# Changing a nanobody against a putative methyltransferase

The target is a putative S-adenosylmethionine-dependent methyltransferase from Lactobacillales.

Target sequence, possibly a single domain: MANLDLQFADKRKYDHVLDIGVGNGATTKYISTHFFCNSIIGIDISEKAIEQAKTKNLENNIRFEKRDIKETQYPSESFELICAFQNHFHWEDLHQSFLEIKRIMSKDGILL

Starting nanobody, numbered sequentially rather than by an antibody scheme: EVQLVESGGGLVQAGGSLRLSCVASGIIDSNSMMAWYRQPPGNERDWVATILRSSTKYADSVKGRFTVSRDNAKNTLYLQMNSLEPEDTATYYCWDSSRDIWGQGTLVTVSS

In silico complex, binder last:
Amino acid sequence: MANLDLQFADKRKYDHVLDIGVGNGATTKYISTHFFCNSIIGIDISEKAIEQAKTKNLENNIRFEKRDIKETQYPSESFELICAFQNHFHWEDLHQSFLEIKRIMSKDGILL
Amino acid sequence: EVQLVESGGGLVQAGGSLRLSCVASGIIDSNSMMAWYRQPPGNERDWVATILRSSTKYADSVKGRFTVSRDNAKNTLYLQMNSLEPEDTATYYCWDSSRDIWGQGTLVTVSS
């Protein structure tokens, strides 16, 4: 499922990529190796998860930051690819999260 | 602990140029997303330009006139502003994503 989605998106070169809900960083690493990504940022609301992800991934083009997808504070239209593979948004948070994703996604961006 | 300090603002005639600097007082991740924002008098803070690794992005209102750049050896973010217009009058702020910190701002006034 996630592999098929990444497969369909891999025809394109992406400058800025966001991975939402990274846990230990495994999915972020997978994205970085299967797409042409100039840079990838993984975010999670759990500081503990972010610290684990940083420890397990030392690649120059991957960064991990503690952020809430409902209010990331990234500039509008920052990301050409946004991935939310392992997120189970709570029903009441979905609207806010989608609005923020839409705001930070570039005009030709893809959500996977 | 780490602080961002902007400088280079001032009064300039329309059509003129200014170069803003933002110096970090400590170590900033060389791969952090950094950005310039501006706050026109009596208005909200607006995004101006972003740099992440080798990639830059600009608000439509400044494309072709402003250039963001970064010197990691000097911990400094720059904004070269050319062909300035009165509507560019604002306090300019720099922002660093990795530490989620803002500078104090530097005022740019463009007179006609």

Every structure and binding outcome here is computed, and none is measured.

Mutant 1. The change is S55T in the binder's CDR2, where Ser55 hydrogen bonds to the target's Asp15 and His16 and rests against His16. When S55T is modeled, the complex is about as stable as before. Thr55 lies against Asp15 and His16, and its hydrogen bond goes to the target's Asn38 instead. This looks like an even trade between small hydroxyl side chains, and the starting design remains the parent.

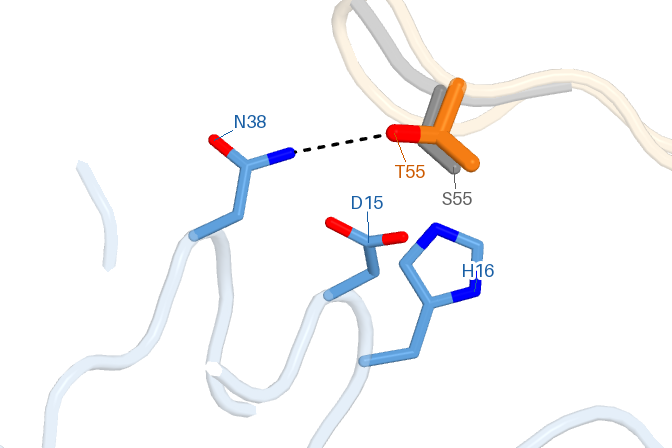
S55T beside the target's Asp15, His16 and Asn38, with the old side chain gray, the new one orange and target residues blue. Throughout, dashed lines are the polar contacts of just the one model drawn; only those that persist from model to model count as bonds in the text.

Mutant 2. This mutant pairs S32G in CDR1 with L52W in CDR2. Ser32 only grazes the target's Arg63, while Leu52 sits against its His16 and Ser39. Once both changes are introduced, the predicted interaction strengthens. Gly32 still makes little contact, but Trp52 keeps leucine's partners and extends to Ile40, Ile41 and Phe79. The broad indole ring plausibly covers hydrophobic surface that leucine leaves open, though the pair must share the credit. Both changes enter the parent.

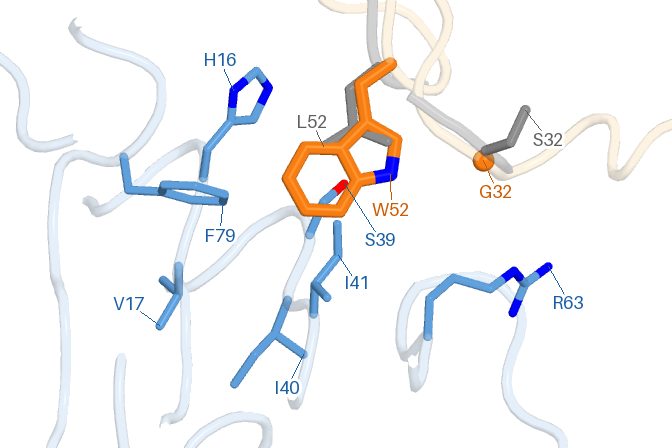
L52W and S32G, with the target's His16, Ser39, Ile40, Ile41, Arg63 and Phe79.

Mutant 3. W52I and K57L both fall in CDR2. Trp52 covers the patch just described, and Lys57 leans on the target's His16, hydrogen bonds to the backbone of Glu77 and Ser78, and forms a salt bridge with Glu80. Predicted affinity for this pair is severely compromised. The nanobody adopts a different pose, with Ile52 on the target's Met105 and Leu111, and Leu57 also on Leu111. Removing a large ring and a charge together probably leaves too little to hold the original site. The parent stands.

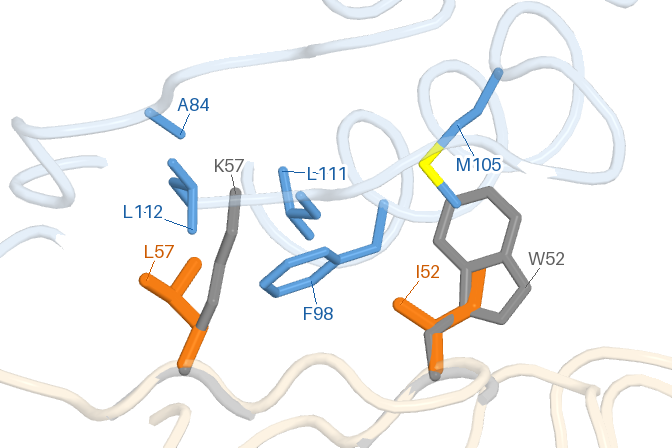
W52I and K57L near the target's Phe98, Met105 and Leu111, with the old binder laid onto the new pose.

Mutant 4. D29G and N31F alter CDR1, where Asp29 forms a salt bridge with the target's Arg63 and Asn31 lies against Asn60 and Arg63. There is reason to expect that these changes make binding much weaker. Gly29 has no lasting contact, and Phe31 offers only a backbone hydrogen bond to Arg63. This polar edge of the site may be poorly served by losing a charge and gaining a bulky hydrophobe, but the two effects cannot be separated. Neither change is kept.

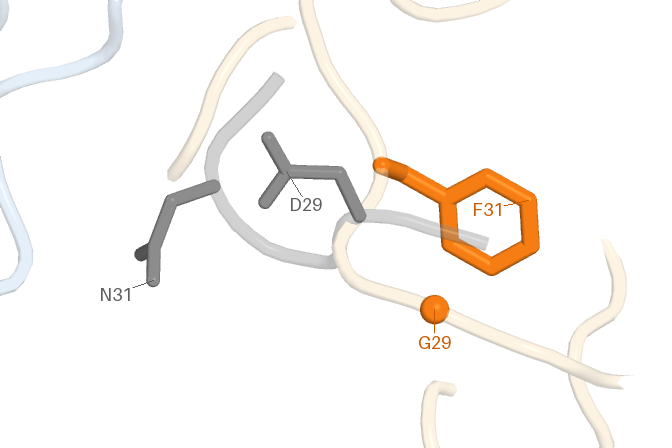
N31F and D29G, with the old binder laid onto the new pose and no target residue near enough to draw.

Mutant 5. T50I replaces a CDR2 threonine that just brushes the target's Pro75. Following T50I, the target is predicted to be bound better than by the parent. Ile50 settles against Pro75, and the binder's framework Trp47 gains hydrogen bonds to the target's Ser76, although binder Met33 slips off Tyr74. A larger, nonpolar side chain likely suits the proline ring better than threonine does. This mutant becomes the parent.

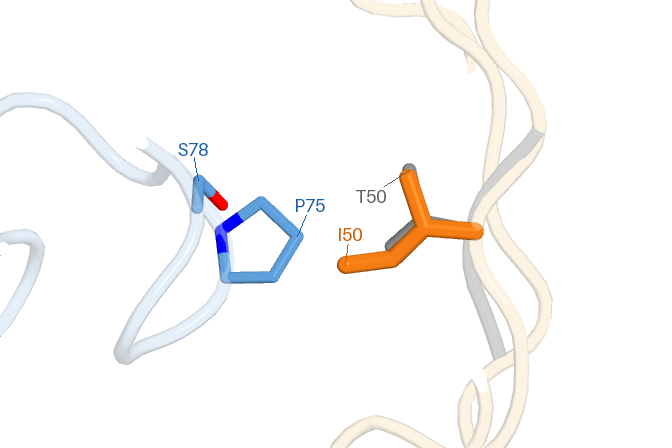
T50I beside the target's Pro75 and Ser78.

Mutant 6. M33F in CDR1 is combined with S55N in CDR2. In the parent, Met33 touches the target's Phe79, and Ser55 rests on His16 and hydrogen bonds to it. When the pair is modeled, the complex is strongly destabilized. The pose shifts, placing Phe33 against the target's Phe98, Ile101, Lys102 and Met105 and leaving Asn55 without a steady partner. One or both larger side chains may fit the original site badly. The parent is retained.

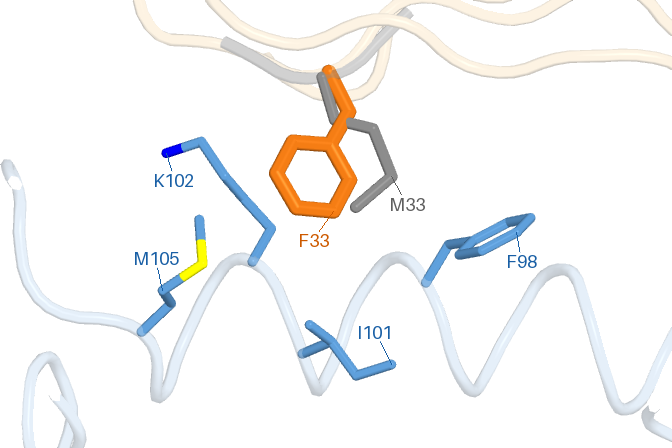
M33F with the target's Phe98, Ile101, Lys102 and Met105, the old binder laid onto the new pose.

Mutant 7. I50F changes the binder isoleucine that lies against the target's Pro75. Once I50F is introduced, the modeled interaction grows stronger. Phe50 keeps Pro75 and also reaches His16 and Ser78, while binder Met33 trades Phe79 for Tyr74 and Trp47 gives up its hydrogen bonds to Ser76. From threonine through isoleucine to phenylalanine, the trend suggests a space that rewards nonpolar bulk, with the ring spanning the His16 strand and the Pro75 loop. Phe50 is carried forward.

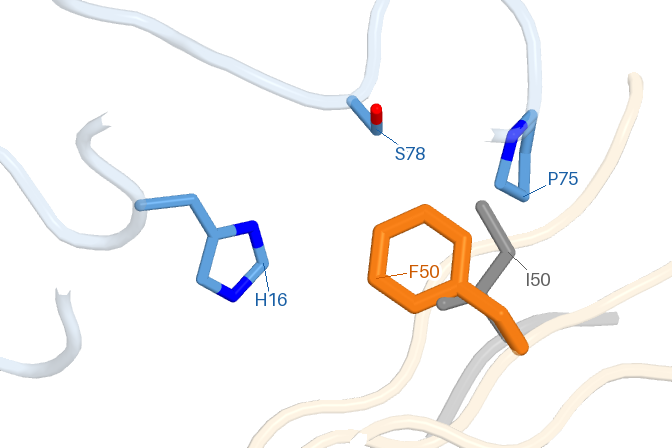
I50F among the target's His16, Pro75 and Ser78.

Mutant 8. M33L replaces the CDR1 methionine, which now rests on the target's Tyr74 and Pro75. Predicted affinity for M33L is sharply reduced. Leu33 retains only Pro75, and the binder's Asn31 and Lys57 pull away from Arg63 and His16, respectively. Losing Tyr74 is unlikely to be the whole reason, since mutant 5 tolerates that. The branched leucine may fit less well than the slender, flexible methionine, which stays in the parent.

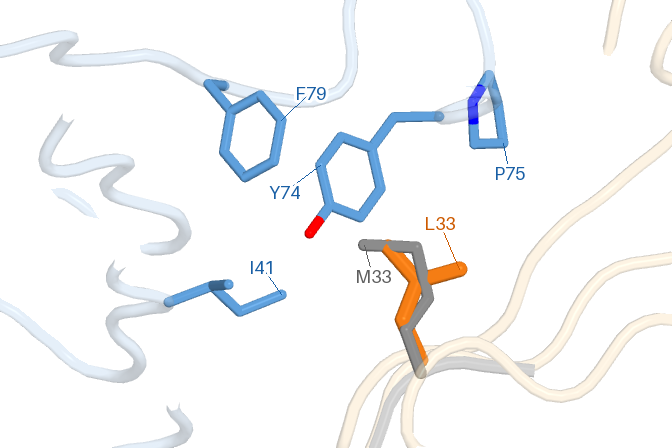
M33L with the target's Ile41, Tyr74, Pro75 and Phe79.

Mutant 9. W52Y exchanges one aromatic residue for another where the binder meets the target's His16, Ser39, Ile40, Ile41 and Phe79. There is reason to expect that W52Y weakens binding greatly. Tyr52 no longer reaches Ile40 or Phe79, binder Phe50 loses His16, and binder Arg53 ends up near the like-charged Arg63 of the target. Aromatic character alone seems insufficient, and the breadth of the indole probably matters. The parent keeps Trp52.

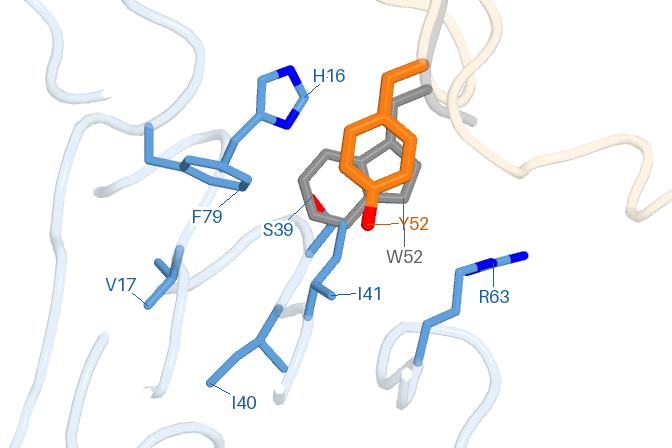
W52Y with the target's His16, Ser39, Ile40, Ile41, Arg63 and Phe79.

Mutant 10. R53E reverses a charge in CDR2. Arg53 hydrogen bonds to the target's Ser39 and the backbone of Asn60, and lies along Asn61. Following R53E, the target is predicted to be bound less well than by the parent. Glu53 keeps the Ser39 bond and forms a salt bridge with Arg63, but lets go of Asn60 and Asn61, while binder Asn31 loses its hold on Asn60 and Arg63. The new ion pair apparently cannot repay these losses, so Arg53 stays.

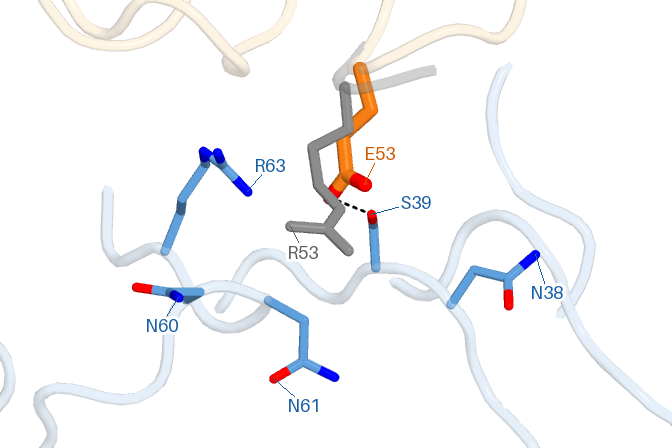
R53E near the target's Ser39, Asn60, Asn61 and Arg63.

Mutant 11. F50T and W52L restore the starting residues at two CDR2 positions, whose rings together cover the target's His16, Ser39 to Ile41, Pro75, Ser78 and Phe79. When these changes are modeled, the complex is greatly destabilized. Thr50 hardly meets Pro75, and Leu52 misses Ile40 and Phe79. Gly32 is still present, so it cannot sustain the parent's predicted binding alone, and the lost aromatic packing is the likely cause. The parent is unchanged.

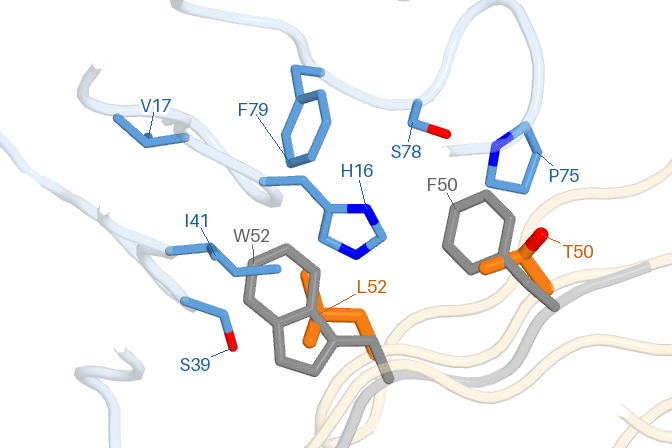
W52L and F50T with the target's His16, Ser39, Ile41, Pro75, Ser78 and Phe79.

Mutant 12. M33F is paired here with D100S in CDR3. Met33 lies on the target's Tyr74 and Pro75, and Asp100 forms a salt bridge with its Arg67. Once the pair is introduced, the predicted interaction weakens markedly. Phe33 keeps methionine's partners and adds Ser78, while Ser100 hydrogen bonds to Gln73 in place of the salt bridge. The binder's Asp29 and Asn31 also lose packing against Arg63. Either the lost charge or a ring that nudges CDR1 could be responsible, and both changes are dropped.

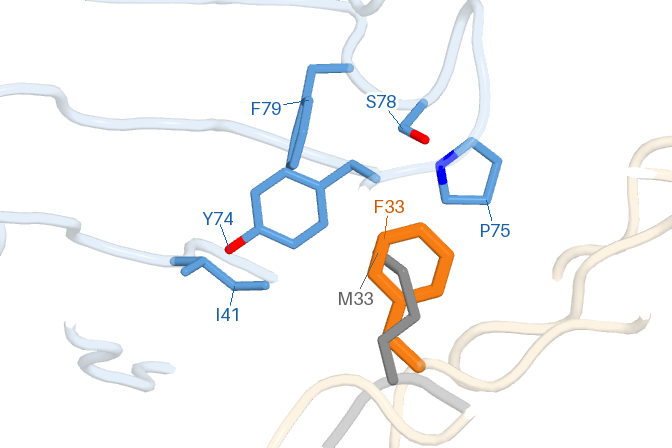
M33F with the target's Ile41, Tyr74, Pro75, Ser78 and Phe79.

Mutant 13. G32L in CDR1 accompanies S97A in CDR3. Gly32 scarcely touches the target's Arg63, whereas Ser97 hydrogen bonds to Glu65 and Arg67. Predicted affinity for this mutant is heavily compromised. The nanobody takes another pose, in which Leu32 has no stable contact and Ala97 merely grazes the target's His95 and Leu99. Alanine lacks the hydroxyl that serves those charged residues, and leucine may strain CDR1, but neither effect is isolated. The parent stands.

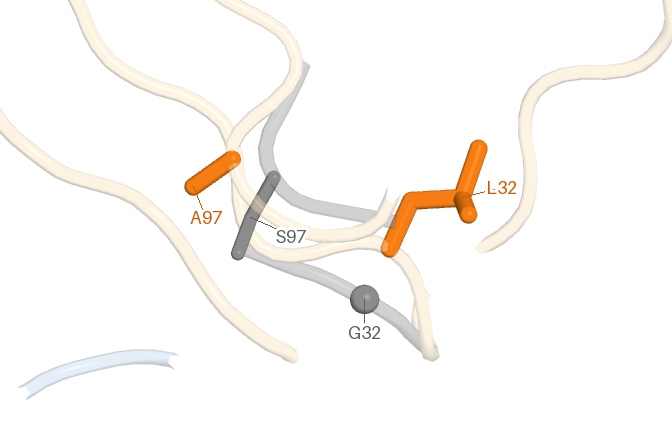
S97A and G32L, with the old binder laid onto the new pose and no target residue within drawing range.

Mutant 14. D29E lengthens the CDR1 side chain that packs against the target's Arg63 and forms a salt bridge with it. There is reason to expect that D29E makes binding far weaker. Glu29 preserves both interactions, but the binder's Asn31 no longer rests on Asn60 or Arg63. The extra methylene may displace the loop, though the contacts do not explain so large a drop. Asp29 is retained.

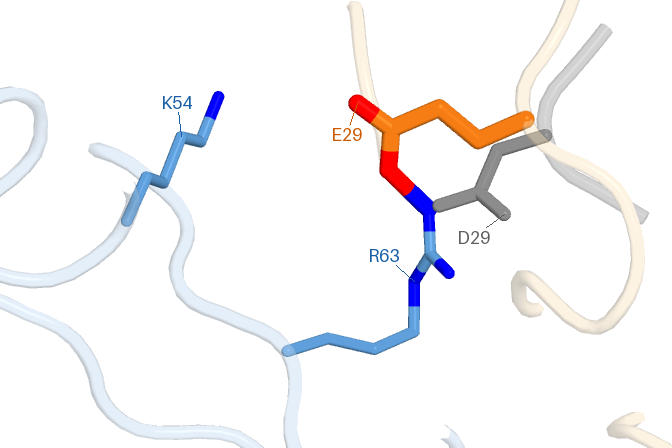
D29E with the target's Lys54 and Arg63.

Mutant 15. S97A and S98W change neighbors in CDR3. Ser97 hydrogen bonds to the target's Glu65 and Arg67, while Ser98 only skims Glu65. Following these changes, the target is predicted to be bound far less well than by the parent. The model finds no reliable placement, so there are no new contacts to interpret. Sharing S97A with mutant 13 hints that the hydroxyl matters, but the bulky tryptophan could also be responsible. Neither change is adopted.

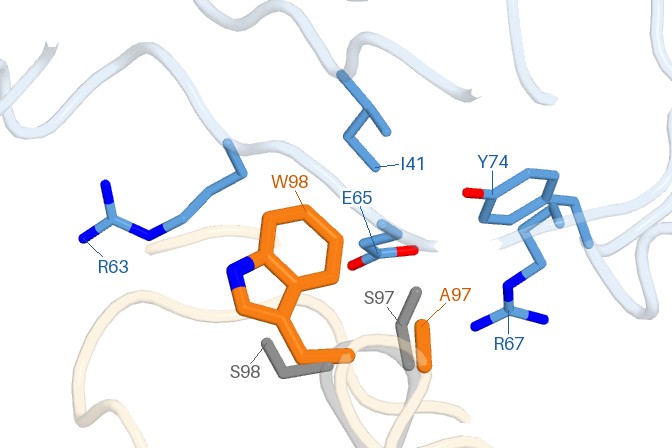
S97A and S98W near the target's Arg63, Glu65, Arg67 and Tyr74, with the mutant laid onto the parent's pose.

Mutant 16. N31I replaces the CDR1 asparagine lying against the target's Asn60 and Arg63. When N31I is modeled, the complex is destabilized. Ile31 keeps only Asn60, binder Asp29 loses its packing on Arg63, and binder Ser55 and Lys57 lose contacts with His16. In keeping with mutant 4, a hydrophobic side chain seems ill suited to these polar surroundings. The parent keeps Asn31.

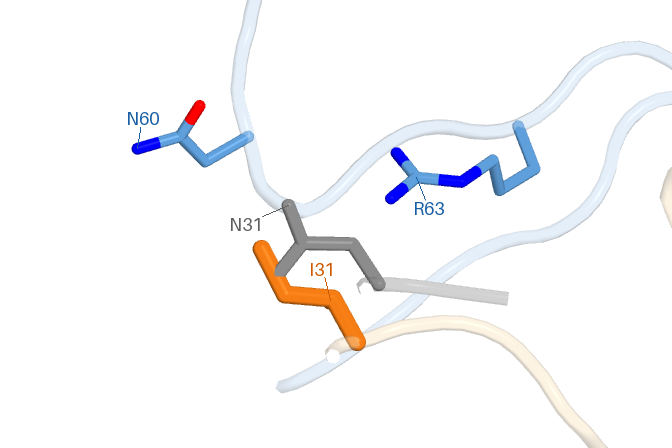
N31I beside the target's Asn60 and Arg63.

The best design is mutant 7, which differs from the start by S32G, T50F and L52W. It is predicted to bind far better than the starting nanobody, and its interface is modeled with confidence.

Final sequence: EVQLVESGGGLVQAGGSLRLSCVASGIIDSNGMMAWYRQPPGNERDWVAFIWRSSTKYADSVKGRFTVSRDNAKNTLYLQMNSLEPEDTATYYCWDSSRDIWGQGTLVTVSS

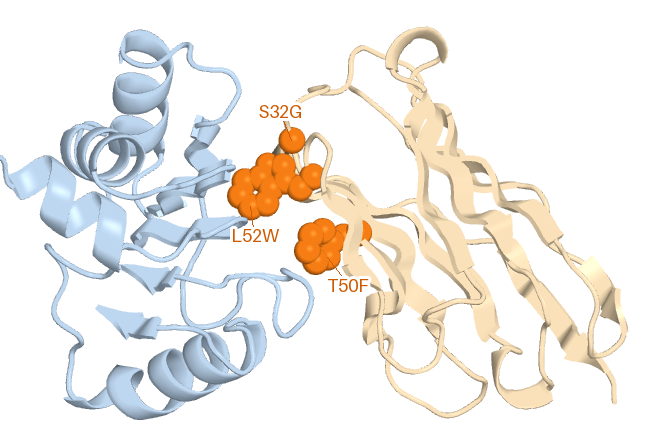
The final complex, with the target pale blue, the binder pale orange and side chains that differ from the start as orange spheres.

For this target, the predictions favor a large aromatic center in the binder's CDR2. Phe50 spans the target's His16, Pro75 and Ser78, and Trp52 covers His16, Ser39 to Ile41 and Phe79. Beside them, a flexible Met33 suits the Tyr74 and Pro75 loop, which binder Trp47 and Trp95 also contact.

Around that center, the predictions favor polar side chains of particular lengths: Asp29 and Asn31 at the target's Arg63, Arg53 along Ser39, Asn60 and Asn61, and serine or threonine at position 55 by His16. Binder Lys57 facing Glu80, Ser97 facing Glu65 and Arg67, and Asp100 facing Arg67 also seem worth keeping, though each is only changed alongside another residue.

The predictions argue against shrinking position 50 or 52, putting a hydrophobe at 31, or reversing the charge at 53. They also caution against assuming that similar residues are interchangeable, since M33L, W52Y and D29E each carry a large predicted cost.